# Fitting a helical minibinder to an arginine-rich surface

The surface that this binder covers, on a ParB/Sulfiredoxin domain-containing protein from Actinomycetes, is part helix and part loop. The helices present alanine and leucine side chains, while the loops mix valines, proline and histidine with several arginines. The binder is a 94-residue minibinder that meets this surface mainly through its second and third helices.

Target sequence: MAISPVHLPTALVARYRAVDRERVGSALVDTPRHLDALTSDIEEHGILTPLNLGFNEEFGTLDGNHRIAVALRLGLESVPVALFAEALSPRPEHARPMRPDDLAVLRHSLESARPRPLTPSGRSRTAGGGPRRR

Starting binder sequence: MEKLTKEKAEEYREVFREILEIIKKGDPESIEEGHKLALDEMDKLLELDLSVEQMVLVTDIYYAFIDYIIYKEPKDAEKAEKAIDKLVEESAKQ

The two are predicted to dock like this:
Amino acid sequence: MAISPVHLPTALVARYRAVDRERVGSALVDTPRHLDALTSDIEEHGILTPLNLGFNEEFGTLDGNHRIAVALRLGLESVPVALFAEALSPRPEHARPMRPDDLAVLRHSLESARPRPLTPSGRSRTAGGGPRRR
Amino acid sequence: MEKLTKEKAEEYREVFREILEIIKKGDPESIEEGHKLALDEMDKLLELDLSVEQMVLVTDIYYAFIDYIIYKEPKDAEKAEKAIDKLVEESAKQ
Repeated sequence: MAISPVHLPTALVARYRAVDRERVGSALVDTPRHLDALTSDIEEHGILTPLNLGFNEEFGTLDGNHRIAVALRLGLESVPVALFAEALSPRPEHARPMRPDDLAVLRHSLESARPRPLTPSGRSRTAGGGPRRR
Repeated sequence: MEKLTKEKAEEYREVFREILEIIKKGDPESIEEGHKLALDEMDKLLELDLSVEQMVLVTDIYYAFIDYIIYKEPKDAEKAEKAIDKLVEESAKQ
């Protein structure tokens, strides 16, 4: 199911940040102090590519560690997130424990972002024009 | 979920200082060891109940370590040490 990104509070999203275990060294030329470059780009254009946050009642799993780091640095109040429900098992290695207050926010945000299917009665009348008593 | 107290932040500071000394040795094996140790400590920090101000400082420490590992300039180690000291100061306010 395709889900439009939602805007979530930066502090909430940052709680689910993980350590990036990418190997450092083999691409040093391609990794200058790029957090500074990303900061300049985001300051000018905002975050254009949504972060990804999977969640359930036990944990949250964030993809977008550099973007959330920049959002914190810049003091951005919110970030765009592709939000989705995630299975309880297996737990990803980089998952962070879910906070109850965050869970409530994430559940409400997910419900608001999901496309709602059209129902036969969603058009404010009985399907096919047949009369219905209620 | 455990908060980051001043006392715990001071413990992290001593560990990070030791890790910085490992990275300063400069040979590839020491740098790889220091990188892994720093990532393990950052993982532990990120599981704590951090304020927004603490999150910013933890982020600064993390990327100063990465910059130091990549570029090996004394100014990056200095950035890490300053951010670590600020984290202890901020944790004392909590």

All structures here are modeled, and every effect on binding is a computed estimate that no experiment has tested. Each variant is built on the baseline, the best design so far, and compared with it. Target residues are always identified as such, and all others belong to the binder.

## Asp43 to Tyr, Asp67 to Trp and Ile70 to Val

Combining Asp43 to Tyr, Asp67 to Trp and Ile70 to Val is predicted to diminish binding greatly. In the baseline, Asp43 on helix 2 forms salt bridges with target Arg21 and Arg96. On helix 3, Asp67 grazes target Arg33, and Ile70 rests against target Val24 and Thr31. The variant cannot be placed reliably on the target. Removing a negative charge from between arginines is a plausible cause, though the substitutions cannot be separated.

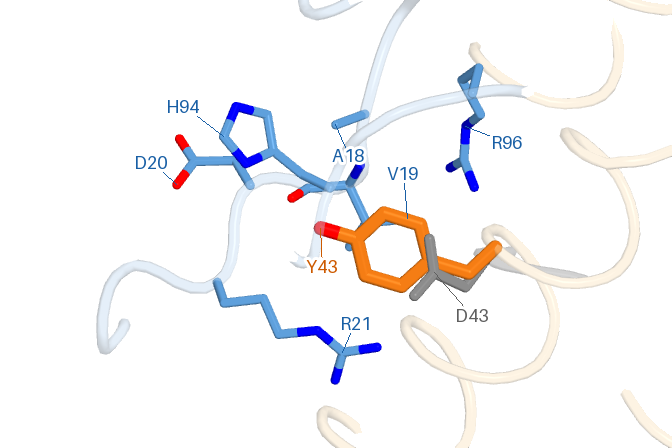
Asp43 to Tyr, laid onto the earlier design's pose, with the old side chain gray, the new one orange and target residues, including Arg21 and Arg96, blue. These views use one predicted model apiece and draw its polar contacts as dashes; the discussion ignores those that don't recur across predictions.

## Asp49 to Tyr and Tyr63 to Ser

With Asp49 to Tyr and Tyr63 to Ser, the variant scores below the baseline. Loop position 49 still touches target Arg99 but gives up the salt bridge. On helix 3, Tyr63 lies against target Leu35 and His66, whereas the short serine only brushes target Pro32 and Leu35. Thr59 also loses contact with target Ala69. Lost charge pairing and poorer packing may both contribute.

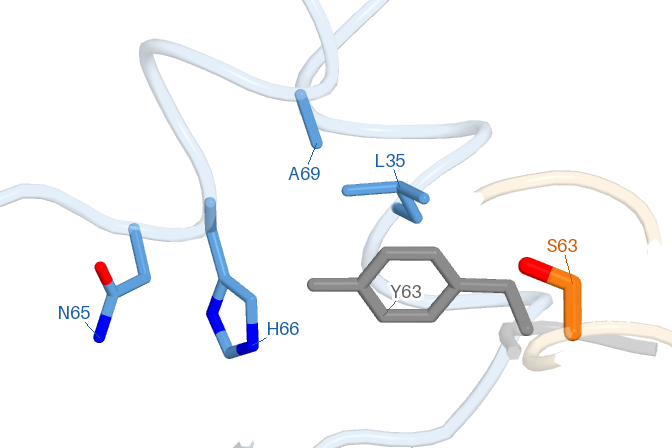
Tyr63 to Ser beside target Leu35, His66 and Ala69.

## Glu32 to Trp, His35 to Leu and Glu73 to Tyr

The variant carrying Glu32 to Trp, His35 to Leu and Glu73 to Tyr scores far below the baseline. Glu32 on helix 2 and Glu73 in a loop originally pair with target Arg23 and Arg33, respectively, while His35 skims target Glu22 and Val24. No dependable bound arrangement emerges, perhaps because neutral aromatic rings cannot replace the attraction between acids and arginines.

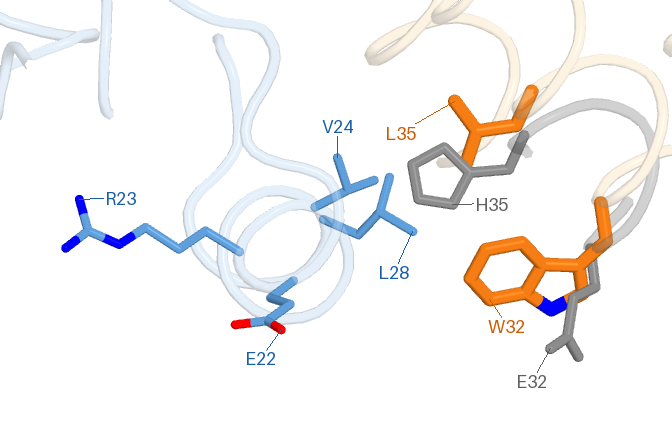
His35 to Leu and Glu32 to Trp near target Glu22, Arg23 and Val24.

## His35 to Phe and Met55 to Phe

Changing His35 to Phe and Met55 to Phe is predicted to diminish binding sharply. His35 has only glancing contacts in the baseline, but Met55 on helix 3 leans against target Leu72. The variant's position on the target is uncertain. A rigid ring may fit poorly where flexible methionine can adapt, although either substitution could be responsible.

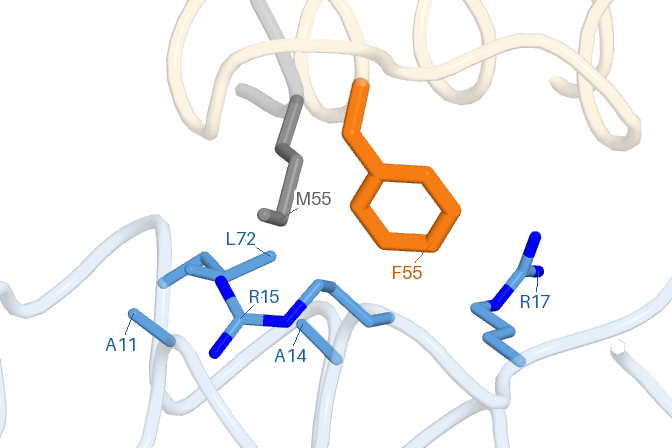
Met55 to Phe among target Ala11, Ala14, Arg15 and Leu72.

## Met55 to Ala

On its own, Met55 to Ala scores far below the baseline. Alanine is probably too short to take over methionine's contact with target Leu72, and the model yields no trustworthy complex. This isolated change suggests that position 55 needs nonpolar reach.

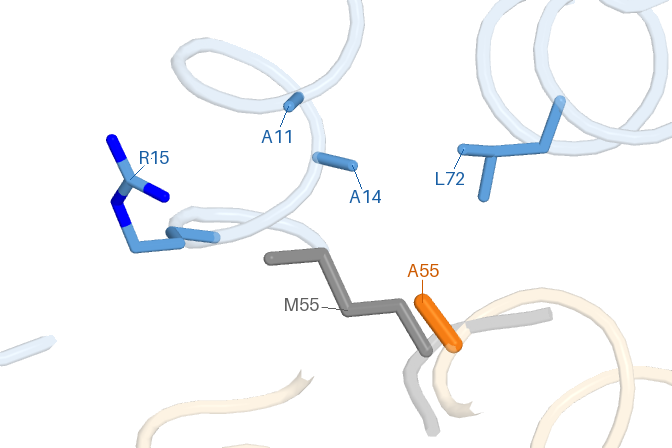
Met55 to Ala facing target Ala11, Ala14 and Leu72.

## Ala38 to Phe

Ala38 to Phe is predicted to boost binding, and it joins the baseline. Neither side chain at this helix 2 position makes lasting contact with the target, but Met55 gains a contact with target Ala11. The larger ring may adjust packing within the binder, an indirect effect that the contacts alone cannot establish.

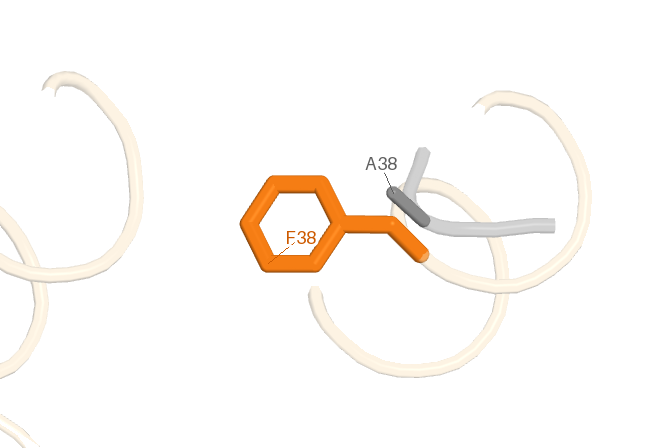
Ala38 to Phe, with no target residue near enough to be drawn.

## Tyr62 to Glu

Tyr62 to Glu scores about level with the baseline and is not retained. On helix 3, tyrosine touches target Val19 and hydrogen-bonds to the backbone of target Asp20. Glutamate keeps that bond and exchanges the packing for a salt bridge with target Arg17.

Elsewhere, Leu46 gains contact with target Val19 and a backbone hydrogen bond to target Arg96, and Tyr63 bonds to target Asp20. Asp43, however, loses its salt bridge with target Arg96. The gains and losses appear to cancel.

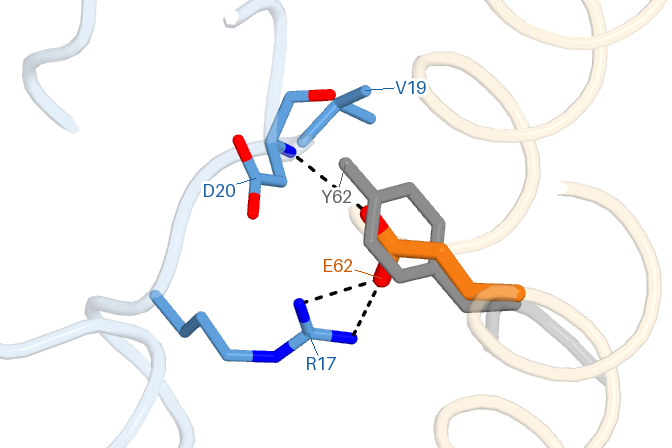
Tyr62 to Glu alongside target Arg17, Val19 and Asp20.

## Thr59 to Val

The substitution Thr59 to Val is predicted to diminish binding. These side chains are similar in shape, and both meet target Ala69 from helix 3, but valine lacks the hydroxyl that hydrogen-bonds to target Arg17. Tyr63 picks up a bond to that arginine, and Met55 shifts from target Ala11 to target Ala14. The hydroxyl seems useful in this setting, with Tyr63 an inadequate stand-in.

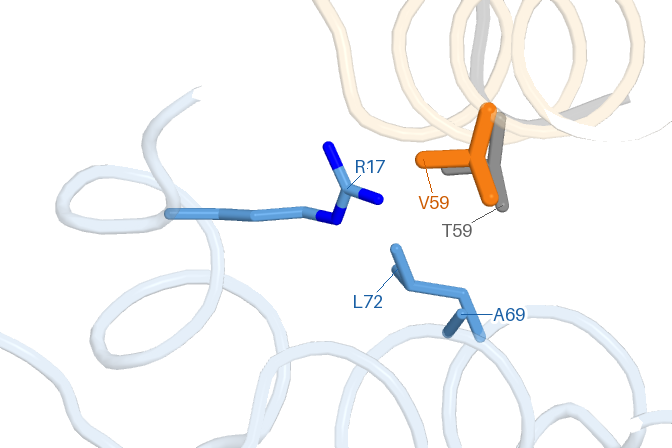
Thr59 to Val near target Arg17, Ala69 and Leu72.

## Leu39 to Thr, Asp40 to Glu and Tyr63 to Phe

Together, Leu39 to Thr, Asp40 to Glu and Tyr63 to Phe score far below the baseline. Thr39 on helix 2 still meets target Val19 and Arg21, and Phe63 preserves the ring's contacts with target Pro32, Leu35, His66 and Ala69. The evident loss is the salt bridge from position 40 to target Arg21, which glutamate fails to maintain despite its identical charge. The contacts do not fully explain so large a drop.

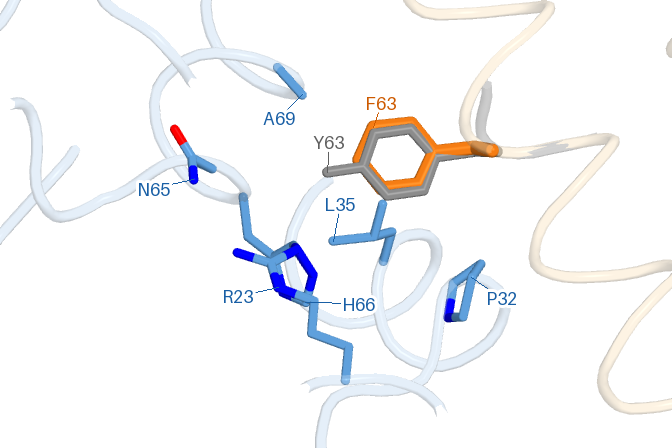
Tyr63 to Phe among target Pro32, Leu35, His66 and Ala69.

## Leu39 to Phe and Ile66 to Met

Pairing Leu39 to Phe with Ile66 to Met is predicted to diminish binding. Phe39 keeps leucine's contacts and also reaches target Asp20, while Tyr62 loses its hydrogen bond to that residue's backbone. On helix 3, Met66 gives up isoleucine's contact with target Pro32. The added ring surface apparently does not repay these losses.

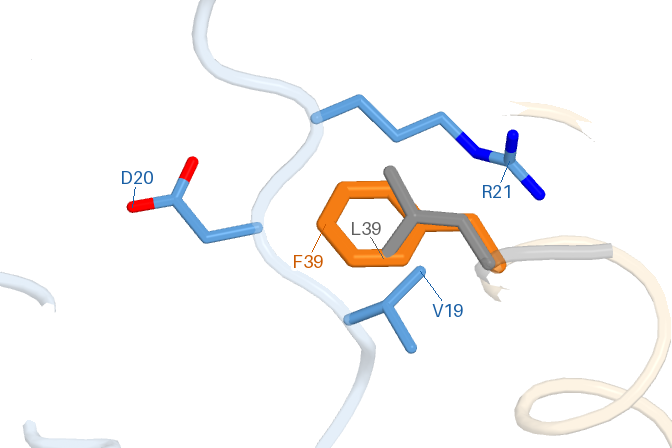
Leu39 to Phe beside target Val19, Asp20 and Arg21.

## Asp40 to Glu and Ile66 to Glu

A variant with Asp40 to Glu and Ile66 to Glu scores below the baseline. Neither glutamate engages the target consistently, so the salt bridge to target Arg21 and the packing against target Pro32 disappear. His35 also parts from target Val24. Even on an arginine-rich surface, extra negative charge seems insufficient to offset lost contacts.

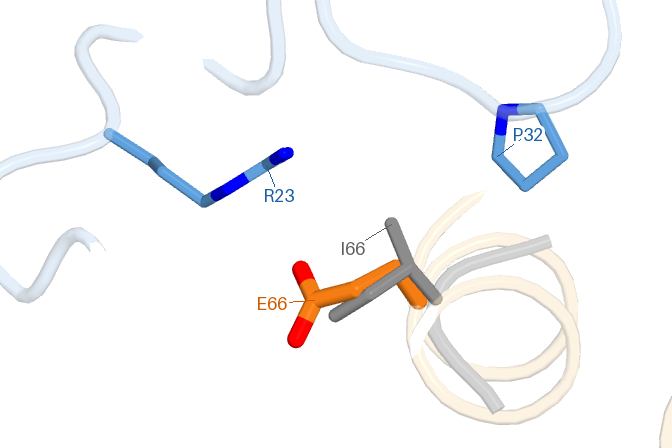
Ile66 to Glu near target Arg23 and Pro32.

## Asp40 to Pro

Asp40 to Pro is predicted to diminish binding. Like glutamate here, proline does not sustain aspartate's pairing with target Arg21, which suggests that the pairing matters in this baseline. Proline also lacks the backbone amide hydrogen used in helical bonding and may strain helix 2.

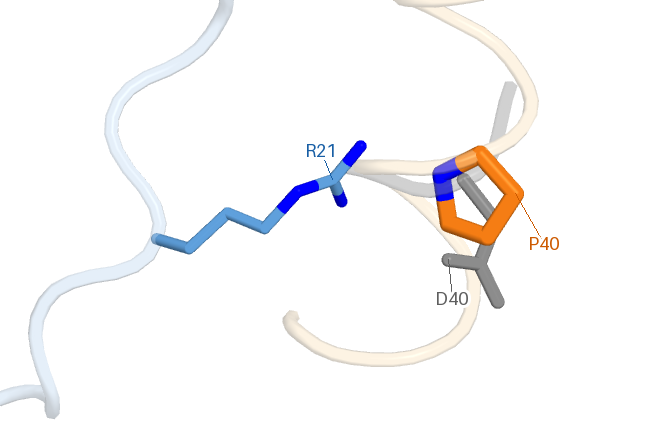
Asp40 to Pro opposite target Arg21.

## Leu46 to Asn

After the change Leu46 to Asn, the design scores below the baseline. Leucine, near the end of helix 2, lies against target Arg96. With asparagine, a backbone hydrogen bond replaces that packing, and Asp43 loses its salt bridge to the same arginine. That bridge also vanishes without net cost in the Tyr62 to Glu variant, so the missing nonpolar surface may be the more important loss.

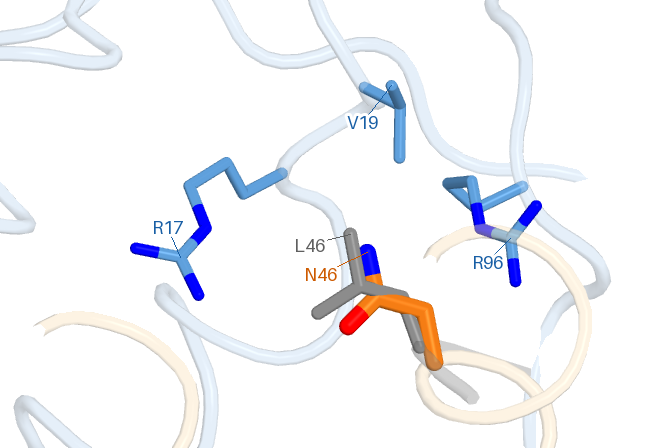
Leu46 to Asn with target Arg17, Val19 and Arg96.

## Met1 to Pro and Ile70 to Glu

Met1 to Pro and Ile70 to Glu are jointly predicted to boost binding, and both enter the baseline. The terminal residue still touches target Arg99, and position 70 on helix 3 still touches target Val24, although His35 loses its contact with that valine. Glutamate may suit the positive surroundings, but it forms no salt bridge. The contacts neither explain the gain nor assign it to one substitution.

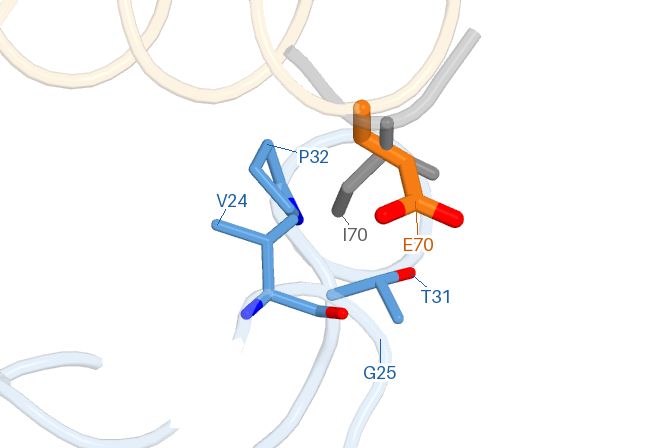
Ile70 to Glu near target Val24, Thr31 and Pro32.

## Thr59 to Val, Tyr62 to Glu and Glu73 to Asp

The combination of Thr59 to Val, Tyr62 to Glu and Glu73 to Asp scores above the baseline and replaces it. Val59 keeps contact with target Ala69 but cannot hydrogen-bond to target Arg17. Glu62 now forms a salt bridge with that arginine while holding the backbone of target Asp20, and Asp73 preserves the pairing with target Arg33.

Leu46 gains contact with target Val19 and a backbone bond to target Arg96, and Val52 reaches target Ala11. In exchange, Leu39 leaves target Val19, and Asp40 and Glu47 lose their bridges to target Arg21 and Arg96, respectively.

Tried separately, Val59 is unfavorable and Glu62 neutral. A reasonable inference is that glutamate satisfies target Arg17 and makes the threonine hydroxyl dispensable. Asp73 and the recently added Pro1 and Glu70 could also play a part.

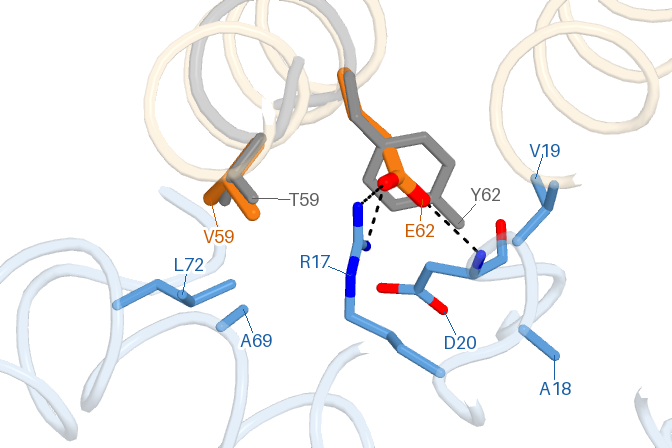
Tyr62 to Glu and Thr59 to Val with target Arg17, Asp20 and Ala69.

## Leu48 to Tyr and Glu70 to Lys

Introducing Leu48 to Tyr with Glu70 to Lys is predicted to diminish binding. Loop position 48 only brushes target Arg99 in either form. Lys70 leaves target Val24 to lie against target Leu28 and bond to its backbone. Met55 and Val59 gain contacts with target Ala14 and Arg17, respectively, but Tyr63 and Ile66 lose packing against target Asp20, and Ile66 also leaves target His34. Charge reversal near a positive surface is the likelier cause, though it is not tested alone.

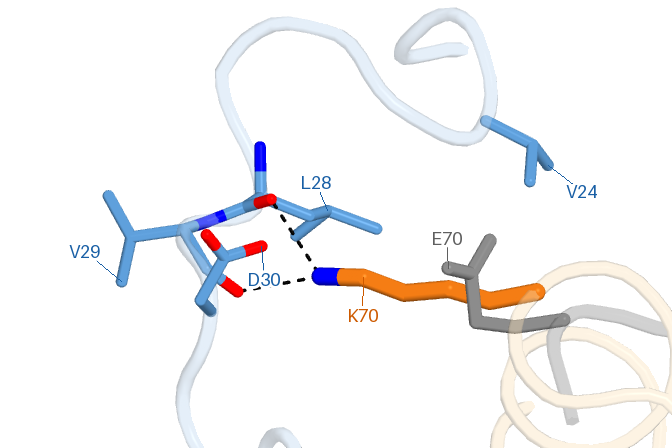
Glu70 to Lys beside target Val24 and Leu28.

## Asp67 to Glu

Asp67 to Glu scores below the baseline. Aspartate on helix 3 sits against target Arg33 and hydrogen-bonds to the backbone of target His34. The longer glutamate instead touches target Pro32 and forms a salt bridge with target Arg33. Glu62 gains contact with target Val19, but Tyr63 and Ile66 both lose target His34. A well-placed backbone bond and its surrounding packing appear to be worth more than the new charge pair.

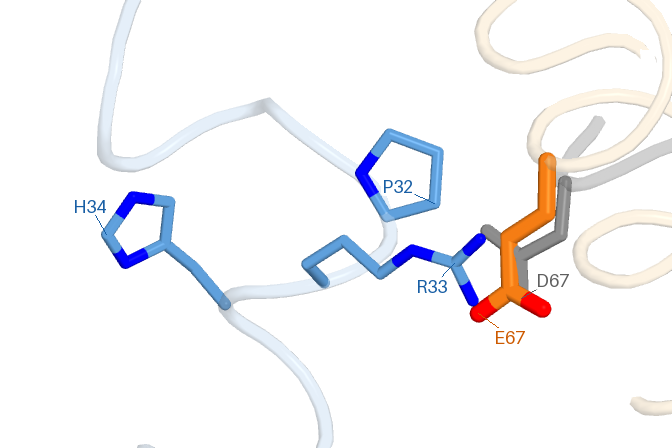
Asp67 to Glu next to target Pro32, Arg33 and His34.

## The resulting design

The best design carries Met1 to Pro, Ala38 to Phe, Thr59 to Val, Tyr62 to Glu, Ile70 to Glu and Glu73 to Asp. It scores far above the starting design, and its interface is modeled with confidence.

Final binder sequence: PEKLTKEKAEEYREVFREILEIIKKGDPESIEEGHKLFLDEMDKLLELDLSVEQMVLVVDIEYAFIDYIEYKDPKDAEKAEKAIDKLVEESAKQ

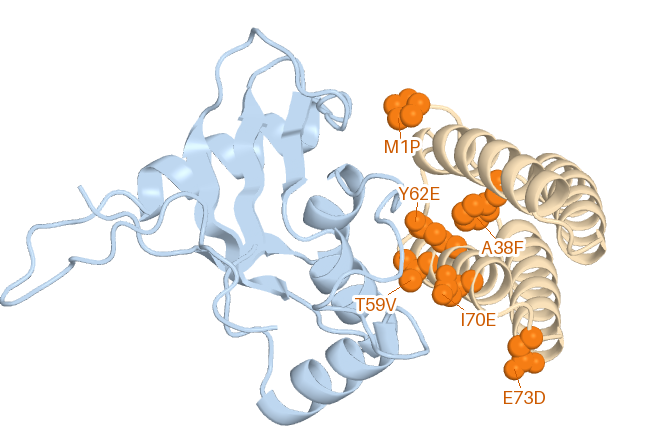
The whole final complex, with the target pale blue, the binder pale orange and side chains that differ from the start shown as orange spheres.

## What this target wants from a binder

The predictions favor a nonpolar core bordered by well-placed acids. On helix 3, Val52, Met55, Val56 and Val59 cover target Ala11, Leu72 and Ala69, while Tyr63 and Ile66 supply aromatic and branched bulk around target Asp20 and His34. On helix 2, Leu46 covers target Ala18 and Val19. Single substitutions most directly support a long nonpolar side chain at 55, leucine at 46 and phenylalanine at 38, away from the contact surface.

Among the acids, Asp43 pairs with target Arg21, Asp49 with target Arg99, Glu62 with target Arg17, and Asp73 and Asp76 with target Arg33. Position 67 favors the short aspartate that bonds to the target backbone, and valine at 59 is favored only in the combination that includes Glu62.

The predictions argue against shrinking Met55, making Leu46 polar, lengthening Asp67 or placing proline at 40. Less directly, combined substitutions warn against replacing paired acids with aromatics, stripping the ring from 63, replacing Ile66 or putting a positive charge at 70.